# Fitting a minibinder to the cysteine-bearing face of a sigma-70 factor

A lone cysteine sits on one helix of this target, a DNA-directed RNA polymerase sigma-70 factor from Streptomycetaceae (the sequence may cover just one domain). Around it lie a small hydrophobic patch, a strip of acidic side chains and a glycine-rich loop. The starting design is a helical minibinder of 71 residues. All structures and outcomes here come from a prediction model, so real binding may differ.

Target sequence: MRFRRSGPGNGFTEFVAQRSGALFRTAYALTGDVHVAEDLVQETLERACRHWRKVAVADSPEAYVRKVLVNLANDRWRRLSRRGERPGLSGVPETADPRDRFGQVDLRAELIEALLGLPMGMRSVVVLYYLHDLDARQVADVLDISSSAVRSQLARGLAKLRDSVSGAQAPHPPSAAFGGTK

Starting binder: MSEARRRTLEEAERARRLVERYPEFKPYYDYIYRRLKRLGEGGTDEEYRRVAAHLASLKRMIRYYKREERQ

Co-folded model of the target and the binder:
Amino acid sequence: MRFRRSGPGNGFTEFVAQRSGALFRTAYALTGDVHVAEDLVQETLERACRHWRKVAVADSPEAYVRKVLVNLANDRWRRLSRRGERPGLSGVPETADPRDRFGQVDLRAELIEALLGLPMGMRSVVVLYYLHDLDARQVADVLDISSSAVRSQLARGLAKLRDSVSGAQAPHPPSAAFGGTK
Amino acid sequence: MSEARRRTLEEAERARRLVERYPEFKPYYDYIYRRLKRLGEGGTDEEYRRVAAHLASLKRMIRYYKREERQ
Repeated sequence: MRFRRSGPGNGFTEFVAQRSGALFRTAYALTGDVHVAEDLVQETLERACRHWRKVAVADSPEAYVRKVLVNLANDRWRRLSRRGERPGLSGVPETADPRDRFGQVDLRAELIEALLGLPMGMRSVVVLYYLHDLDARQVADVLDISSSAVRSQLARGLAKLRDSVSGAQAPHPPSAAFGGTK
Repeated sequence: MSEARRRTLEEAERARRLVERYPEFKPYYDYIYRRLKRLGEGGTDEEYRRVAAHLASLKRMIRYYKREERQ
């Protein structure tokens, strides 16, 4: 979807209004920390703003911004790993964002803790595929890996999540999100 | 009163005045300000410094936006 200019400005602020909630949910699912998620979203939006002329005319401004966010989250993970630190849940999301028109995704602490148990690459695949309803090709484009690698990482990630939550409700098995060939 | 809080309140006031001239950014300023308001006087220095960094980022975004308007 292209962002149209309306009135004065260049479409950036409309993009922020439409997409900041989804970016936050992605950042929180990747990091488990409300404050880190806010920091990552802020930095992502600043980079998008700085390069907005290119971003606005790209085939998918949303895909560009997702790549920036995931790369920033990965960079943080690498720094934590070098220092021997382990991420854990921190903070409570301020409110559910009512502007998410296409899906309420369950961000229960149990799911987020299980996601934090995954290797970062596997976690990124699961988060993008499940929370954003992207198909394997779209996820592959965001992560710069092959579609077959996406399907493999998704299968392994979902298996690990199933084991982690075996004493609680099993994840819903939508055909596209869990083990499908998409 | 902590120095981090004082600096952050000063940054918020500067950002507020800038946003009056660029009202397109008001929703983003309000997002950051809500966090500052919730901290009140009870935040840690690190929490205030995070808010100040977000306010600085907002000011940079407005500078980039201004540059685009001239084109």

At the start, binder helix 3 runs along the site. Its R50, H54, S57 and R60 meet the target's polar strip of D39, Q42 and E46, while its M61 and Y64 lie against target C49. Binder helix 2 reaches target F12 and T13 at one end and E38 at the other. Each round makes swaps in the working design, the best binder so far, and is judged against it.

## The acidic strip and the end of helix 3

Round 1 tries R38→M + R50→G, and the result is a large predicted loss. Binder R38 had formed a salt bridge with target E94, and binder R50 had paired with target D39 while resting on H35. The variant has no reliable placement on the target. Both swaps remove positive charge facing acidic residues, and glycine also tends to destabilize a helix. Either swap could be responsible.

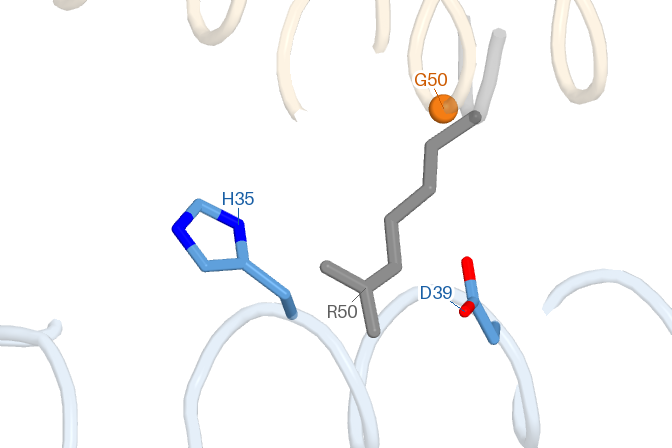
R50→G beside target H35 and D39, with the old side chain in gray, the new one in orange and target residues in blue. These views use one predicted model apiece and draw its polar contacts as dashes; some don't hold up in repeat predictions, and the text doesn't count them.

Round 2, Y48→F + E68→Q, comes out ahead in the prediction. Binder position 48 makes no lasting contact with the target as either residue. At 68, glutamate had formed a salt bridge with target R53. Glutamine instead lies against R53 and hydrogen-bonds to the target backbone at C49 and R53, and its own backbone also bonds to R53. An amide can donate hydrogen bonds to backbone carbonyls, which a carboxylate cannot. That makes Q68 the likelier contributor, although the swaps are not tested apart. Both enter the working design.

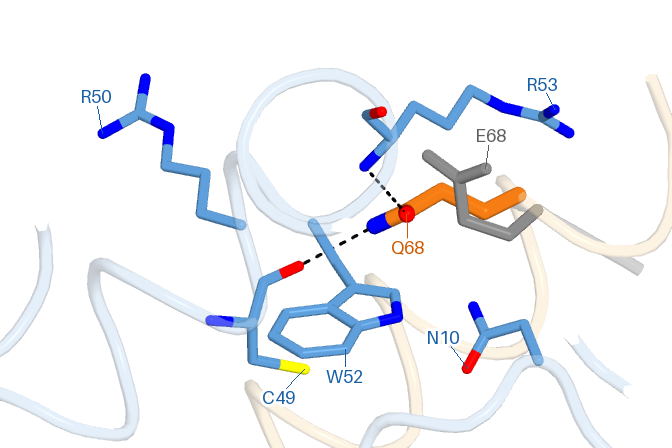
E68→Q among target N10, C49, R50, W52 and R53.

With Y65→I in round 3, the binder is predicted to bind much worse. The tyrosine had covered target G9 and N10. Isoleucine keeps G9 and touches F12 and C49, but leaves N10. Hydrogen bonds from binder S57 to target Q42 and from binder Q68 to the target R53 backbone also disappear. A flat ring probably suits this loop better than a short, branched side chain.

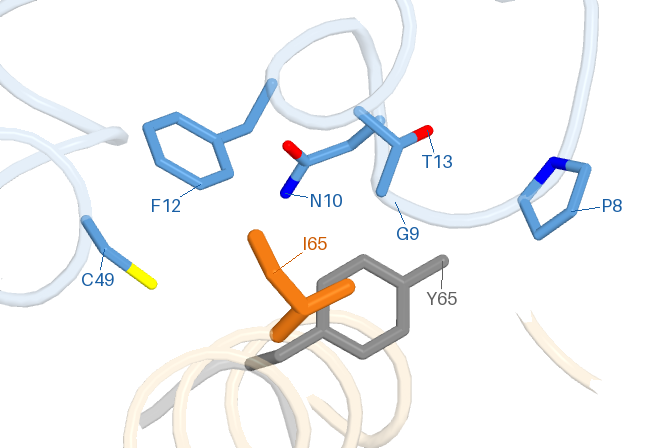
Y65→I near target G9, N10, F12 and C49.

Round 4 changes the binder's terminal residue, Q71→L, and the predicted effect is strongly negative. Glutamine had hydrogen-bonded to target R53, and with leucine the model cannot settle on a complex. Leucine has no polar group to offer an exposed arginine, though that alone hardly explains so large an effect.

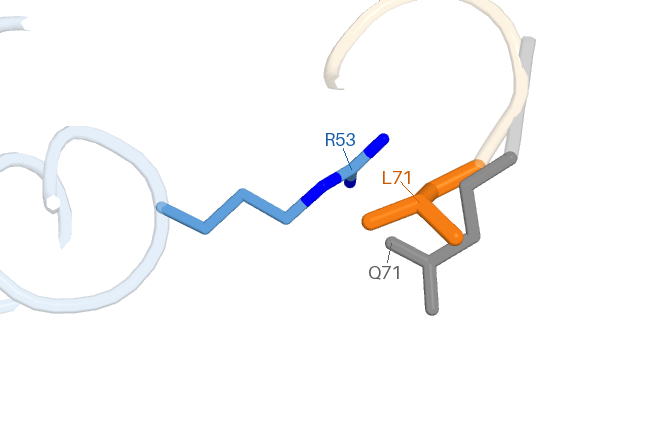
Q71→L next to target R53, with the variant overlaid on the earlier pose.

## The middle of the site and the flank of helix 2

In round 5, H54→Y is far inferior by the score. Tyrosine reproduces the histidine's contacts, lying against target E38, D39 and Q42 and hydrogen-bonding to D39. Further along, however, binder Y65 loses target N10. The larger ring may nudge the helix out of position, but the local contacts do not account for the result.

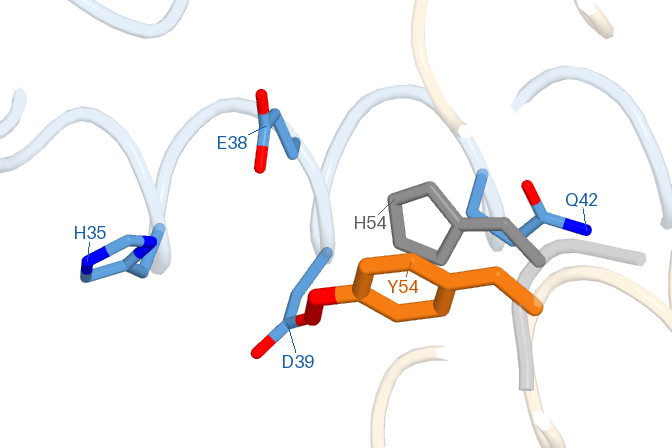
H54→Y facing target H35, E38, D39 and Q42.

Round 6 removes just a hydroxyl with Y31→F, and the design falls well behind in the prediction. In the working design, Y31 hydrogen-bonds to target E38 and leans on F102. Phenylalanine touches both but cannot make the bond. The binder shifts, its Y65 leaves target N10, and its Q68 loses packing and a backbone hydrogen bond at target R53. The hydroxyl seems to help set the position of the whole binder.

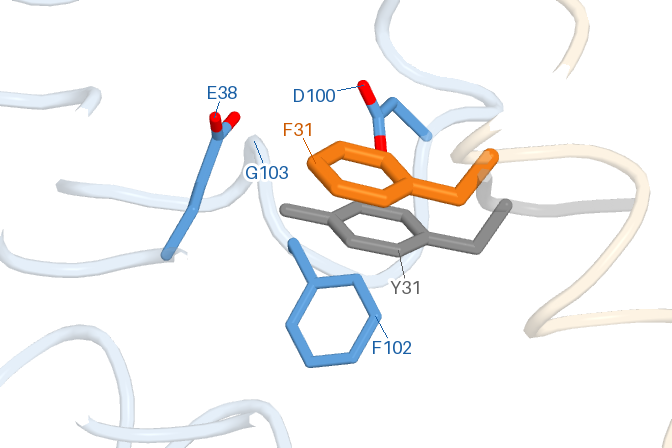
Y31→F beside target E38, D100 and F102.

M61→A, in round 7, brings a large predicted loss. The methionine had nestled among target F12, L45, E46 and C49, and the alanine variant has no trustworthy pose. A long, flexible, nonpolar side chain can mould itself to this patch, whereas a methyl group probably leaves the centre of the interface unfilled.

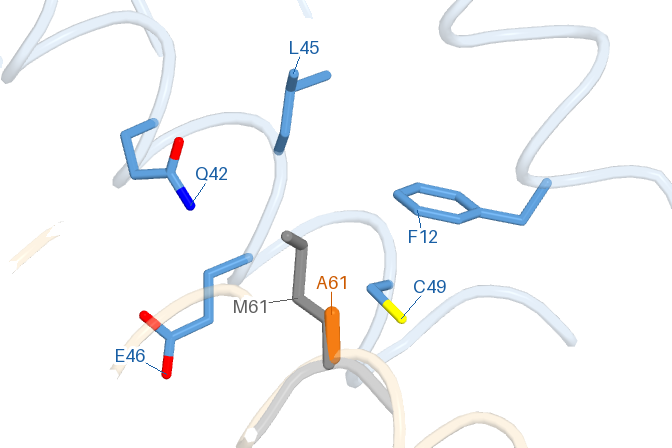
M61→A facing target F12, L45, E46 and C49, with the variant overlaid on the earlier pose.

Round 8 combines Y31→F + R34→P, and the pair is predicted to bind far worse. Binder F31 now touches target V41 in place of E38 and F102. Binder R34 had a salt bridge with target D100, while proline has no regular partner and is likely to distort helix 2. Binder M61 also loses target L45, and binder Y65 loses target N10. Since Y31→F is costly alone, the proline's share is unknown.

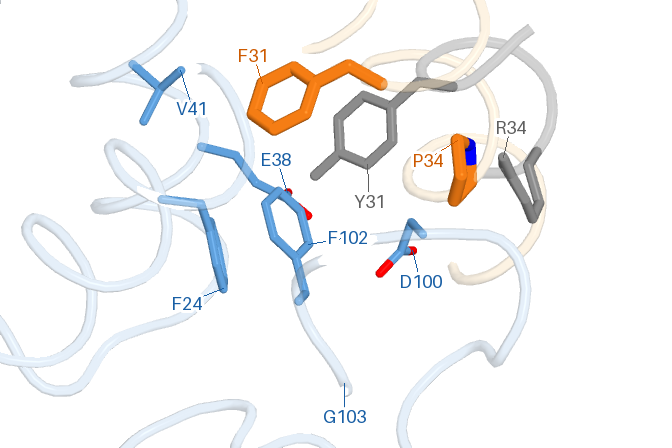
Y31→F + R34→P near target E38, V41, D100 and F102.

## The glycine-rich loop

For E69→L in round 9, the predicted effect is positive. The glutamate had only grazed target G9, and leucine settles against it. Binder Q68 gains a hydrogen bond to target N10 and gives up the one to the R53 backbone. Glycine leaves the loop's backbone exposed, and a nonpolar side chain can plausibly cover it without the cost of stripping water from a charge. L69 joins the working design.

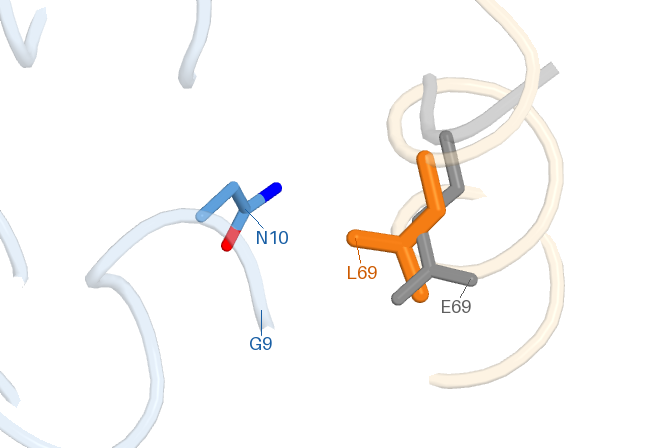
E69→L against target G9 and N10.

Round 10, R60→Y + L69→K, ends up far behind in the prediction. Binder R60 had lain along target E46 and formed a salt bridge with it, and binder L69 had covered target G9. No convincing complex emerges for the variant. Tyrosine removes the charge pairing, and lysine puts a charge back beside the loop, so both are plausible causes.

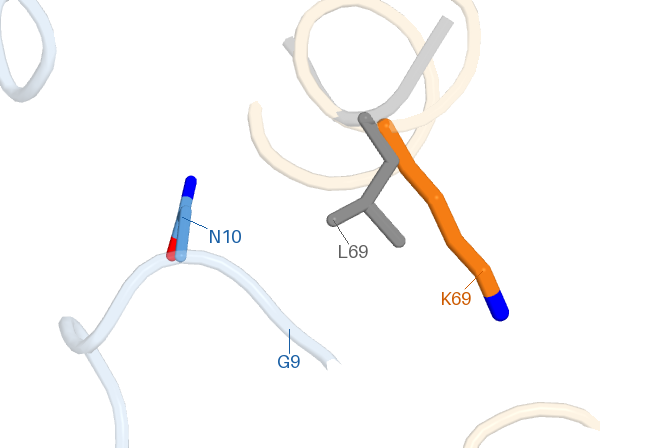
L69→K near target G9 and N10, with the variant overlaid on the earlier pose.

Y31→D + Q68→L in round 11 is greatly inferior by the score. Aspartate gives up the tyrosine's contacts with target E38 and F102, merely brushing R101, and brings negative charge to an acidic region. Leucine at 68 touches target P8, W52 and R53, but cannot make glutamine's hydrogen bonds to N10 and the backbone of C49 and R50. Binder Y65 and L69 also lose target N10 and G9, respectively. The new packing does not make up for these losses, though neither swap can be singled out.

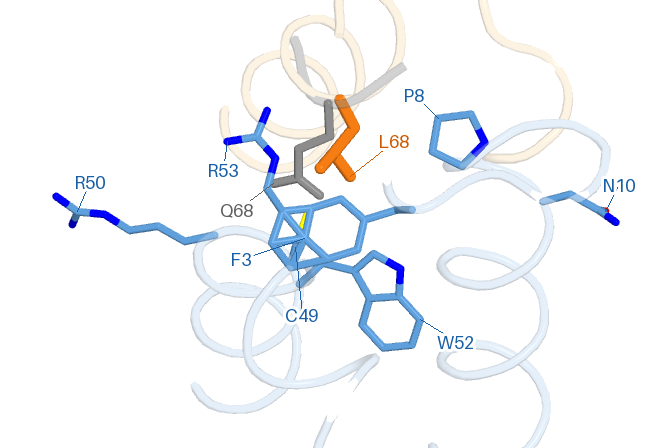
Q68→L among target P8, N10, C49, R50, W52 and R53.

## Helix 2 and the edges of the site

Round 12 makes the swap Y28→Q, for a predicted gain. Tyrosine had touched target V16, Q42 and L45 and hydrogen-bonded to Q42. Glutamine keeps only the contact with V16, so the contacts themselves do not explain the improvement. One possibility is that the ring crowded a spot where binder H54, S57 and M61 already engage Q42 or L45. The working design takes Q28.

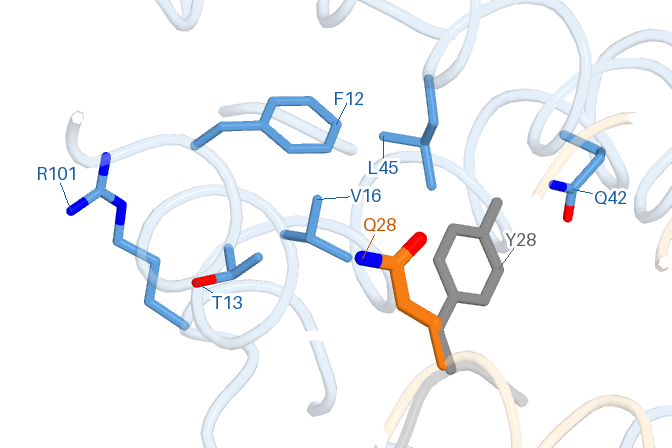
Y28→Q near target V16, Q42 and L45.

After P23→M in round 13, the binder is predicted to bind much worse. The proline has no consistent target contact, yet the variant cannot be placed with confidence. The cause may lie within the binder: proline near the start of helix 2 could fix the turn that presents E24 and F25 to the target.

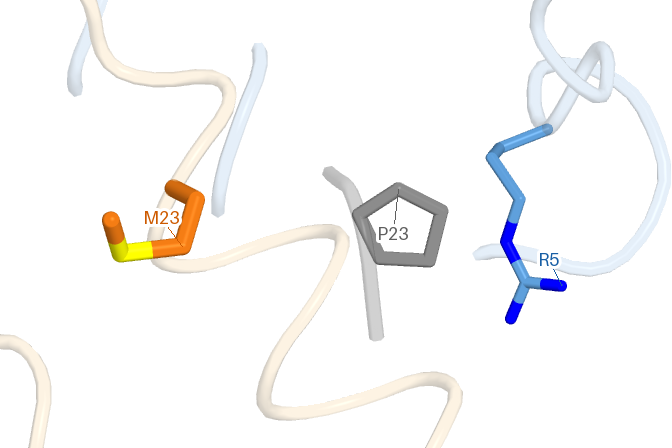
P23→M with target R5, the variant overlaid on the earlier pose.

Round 14, E24→D + R35→K, leaves the prediction essentially unchanged. Binder D24 touches target T13 as the glutamate did. Binder K35 keeps the salt bridge with target E38 but lacks the arginine's packing against it. Both charges are preserved, and the exact side chains appear to matter little. The working design retains E24 and R35.

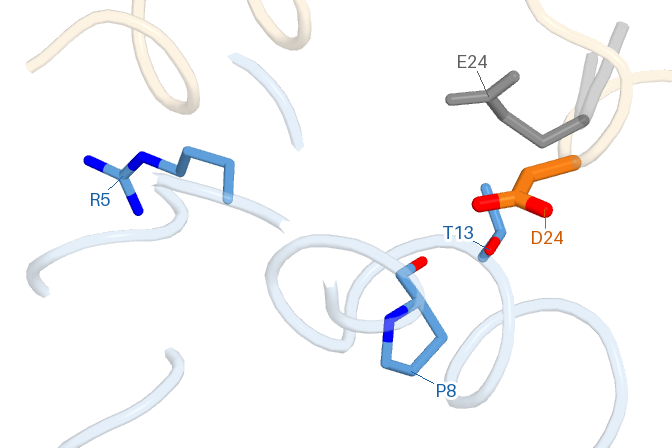
E24→D near target R5, P8 and T13.

The predicted effect of F25→I + I32→F, in round 15, is sharply negative. Binder position 25 leaves target F12 and touches T13 and V16. Position 32, which had only skimmed target Q42, now presses on E38 and F102. New contacts appear from binder E24 to target A17, binder Q28 to target S20, and the binder H54 backbone to target Q42. Meanwhile, binder Q28, R35 and R60 lose their packing on target V16, E38 and E46, respectively. Moving the aromatic bulk along helix 2 seems to reseat the binder less favorably, though either swap could drive this.

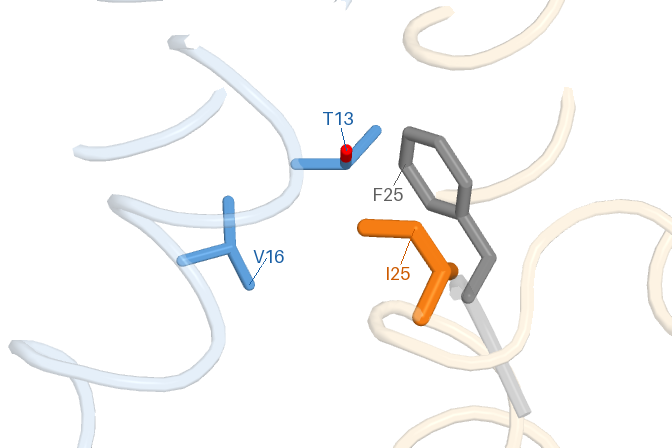
F25→I beside target T13 and V16, with the earlier binder overlaid on the new pose.

## Helix 3 along the acidic strip

In round 16, R50→Q + L69→I is about level by the score. Binder Q50 replaces the salt bridge with hydrogen bonds to target D39 and the backbone of H35. Isoleucine covers target G9 and N10 as leucine does, while binder R35 loses its salt bridge with target E38. Position 50 apparently can manage without a charge if it still bonds to D39, something the glycine of round 1 could not do. Neither swap is kept.

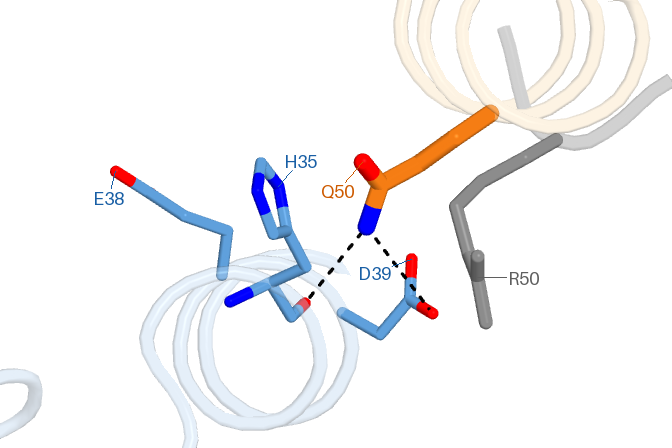
R50→Q facing target H35, E38 and D39.

Round 17 pairs P23→R + R60→H and gives a large predicted loss, with no dependable pose. Histidine is shorter than arginine and mostly uncharged, so it is unlikely to preserve the salt bridge with target E46. But replacing binder P23 was already damaging alone in round 13, so this round says little about position 60 itself.

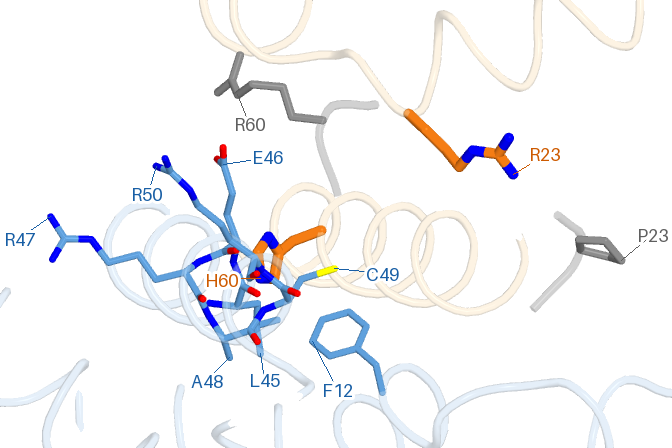
R60→H + P23→R with target L45, E46, C49 and R50, the variant overlaid on the earlier pose.

## The whole interface

The best design overall is the working design from round 12, carrying Y28→Q + Y48→F + E68→Q + E69→L. It is predicted to bind far better than the start, and its interface is modelled with confidence.

Final binder: MSEARRRTLEEAERARRLVERYPEFKPQYDYIYRRLKRLGEGGTDEEFRRVAAHLASLKRMIRYYKRQLRQ

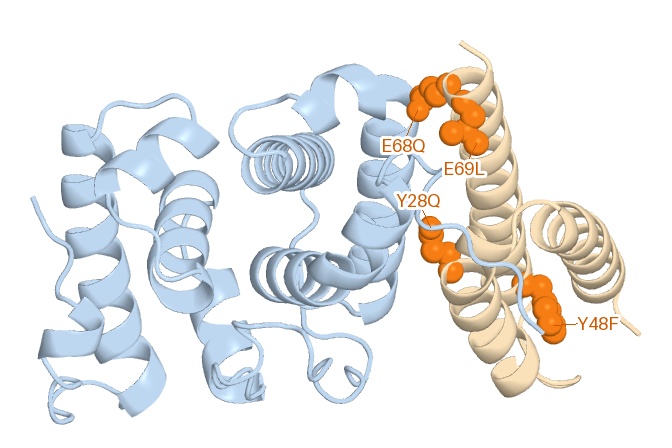
The final complex, with the target in pale blue, the binder in pale orange and the side chains that differ from the start as orange spheres.

At the centre, the predictions favor a long nonpolar side chain, binder M61, against target F12, L45 and C49, with binder F25 and Y64 alongside. The target's G9 and N10 loop is best served by the ring of binder Y65 and an aliphatic residue at 69, either leucine or apparently isoleucine. Every variant in which position 65 leaves N10 falls well behind. Glutamine is favored at binder 68, bonding to target N10 and nearby backbone, and at 71, beside target R53.

Along the acidic strip, the predictions favor hydrogen-bond donors and positive charge. Binder Y31 needs its hydroxyl for target E38, with arginine or lysine nearby at 35. Target D39 suits histidine at binder 54 and arginine or glutamine at 50. Binder S57 bonds to target Q42 and E46, and binder R60 and R38 pair with target E46 and E94, although none of these binder residues is tested alone.

The predictions argue against shrinking binder 61, putting tyrosine at 28 or 54, trading the polar groups at 31 and 71 for nonpolar ones, and replacing P23, even though it has no steady contact with the target.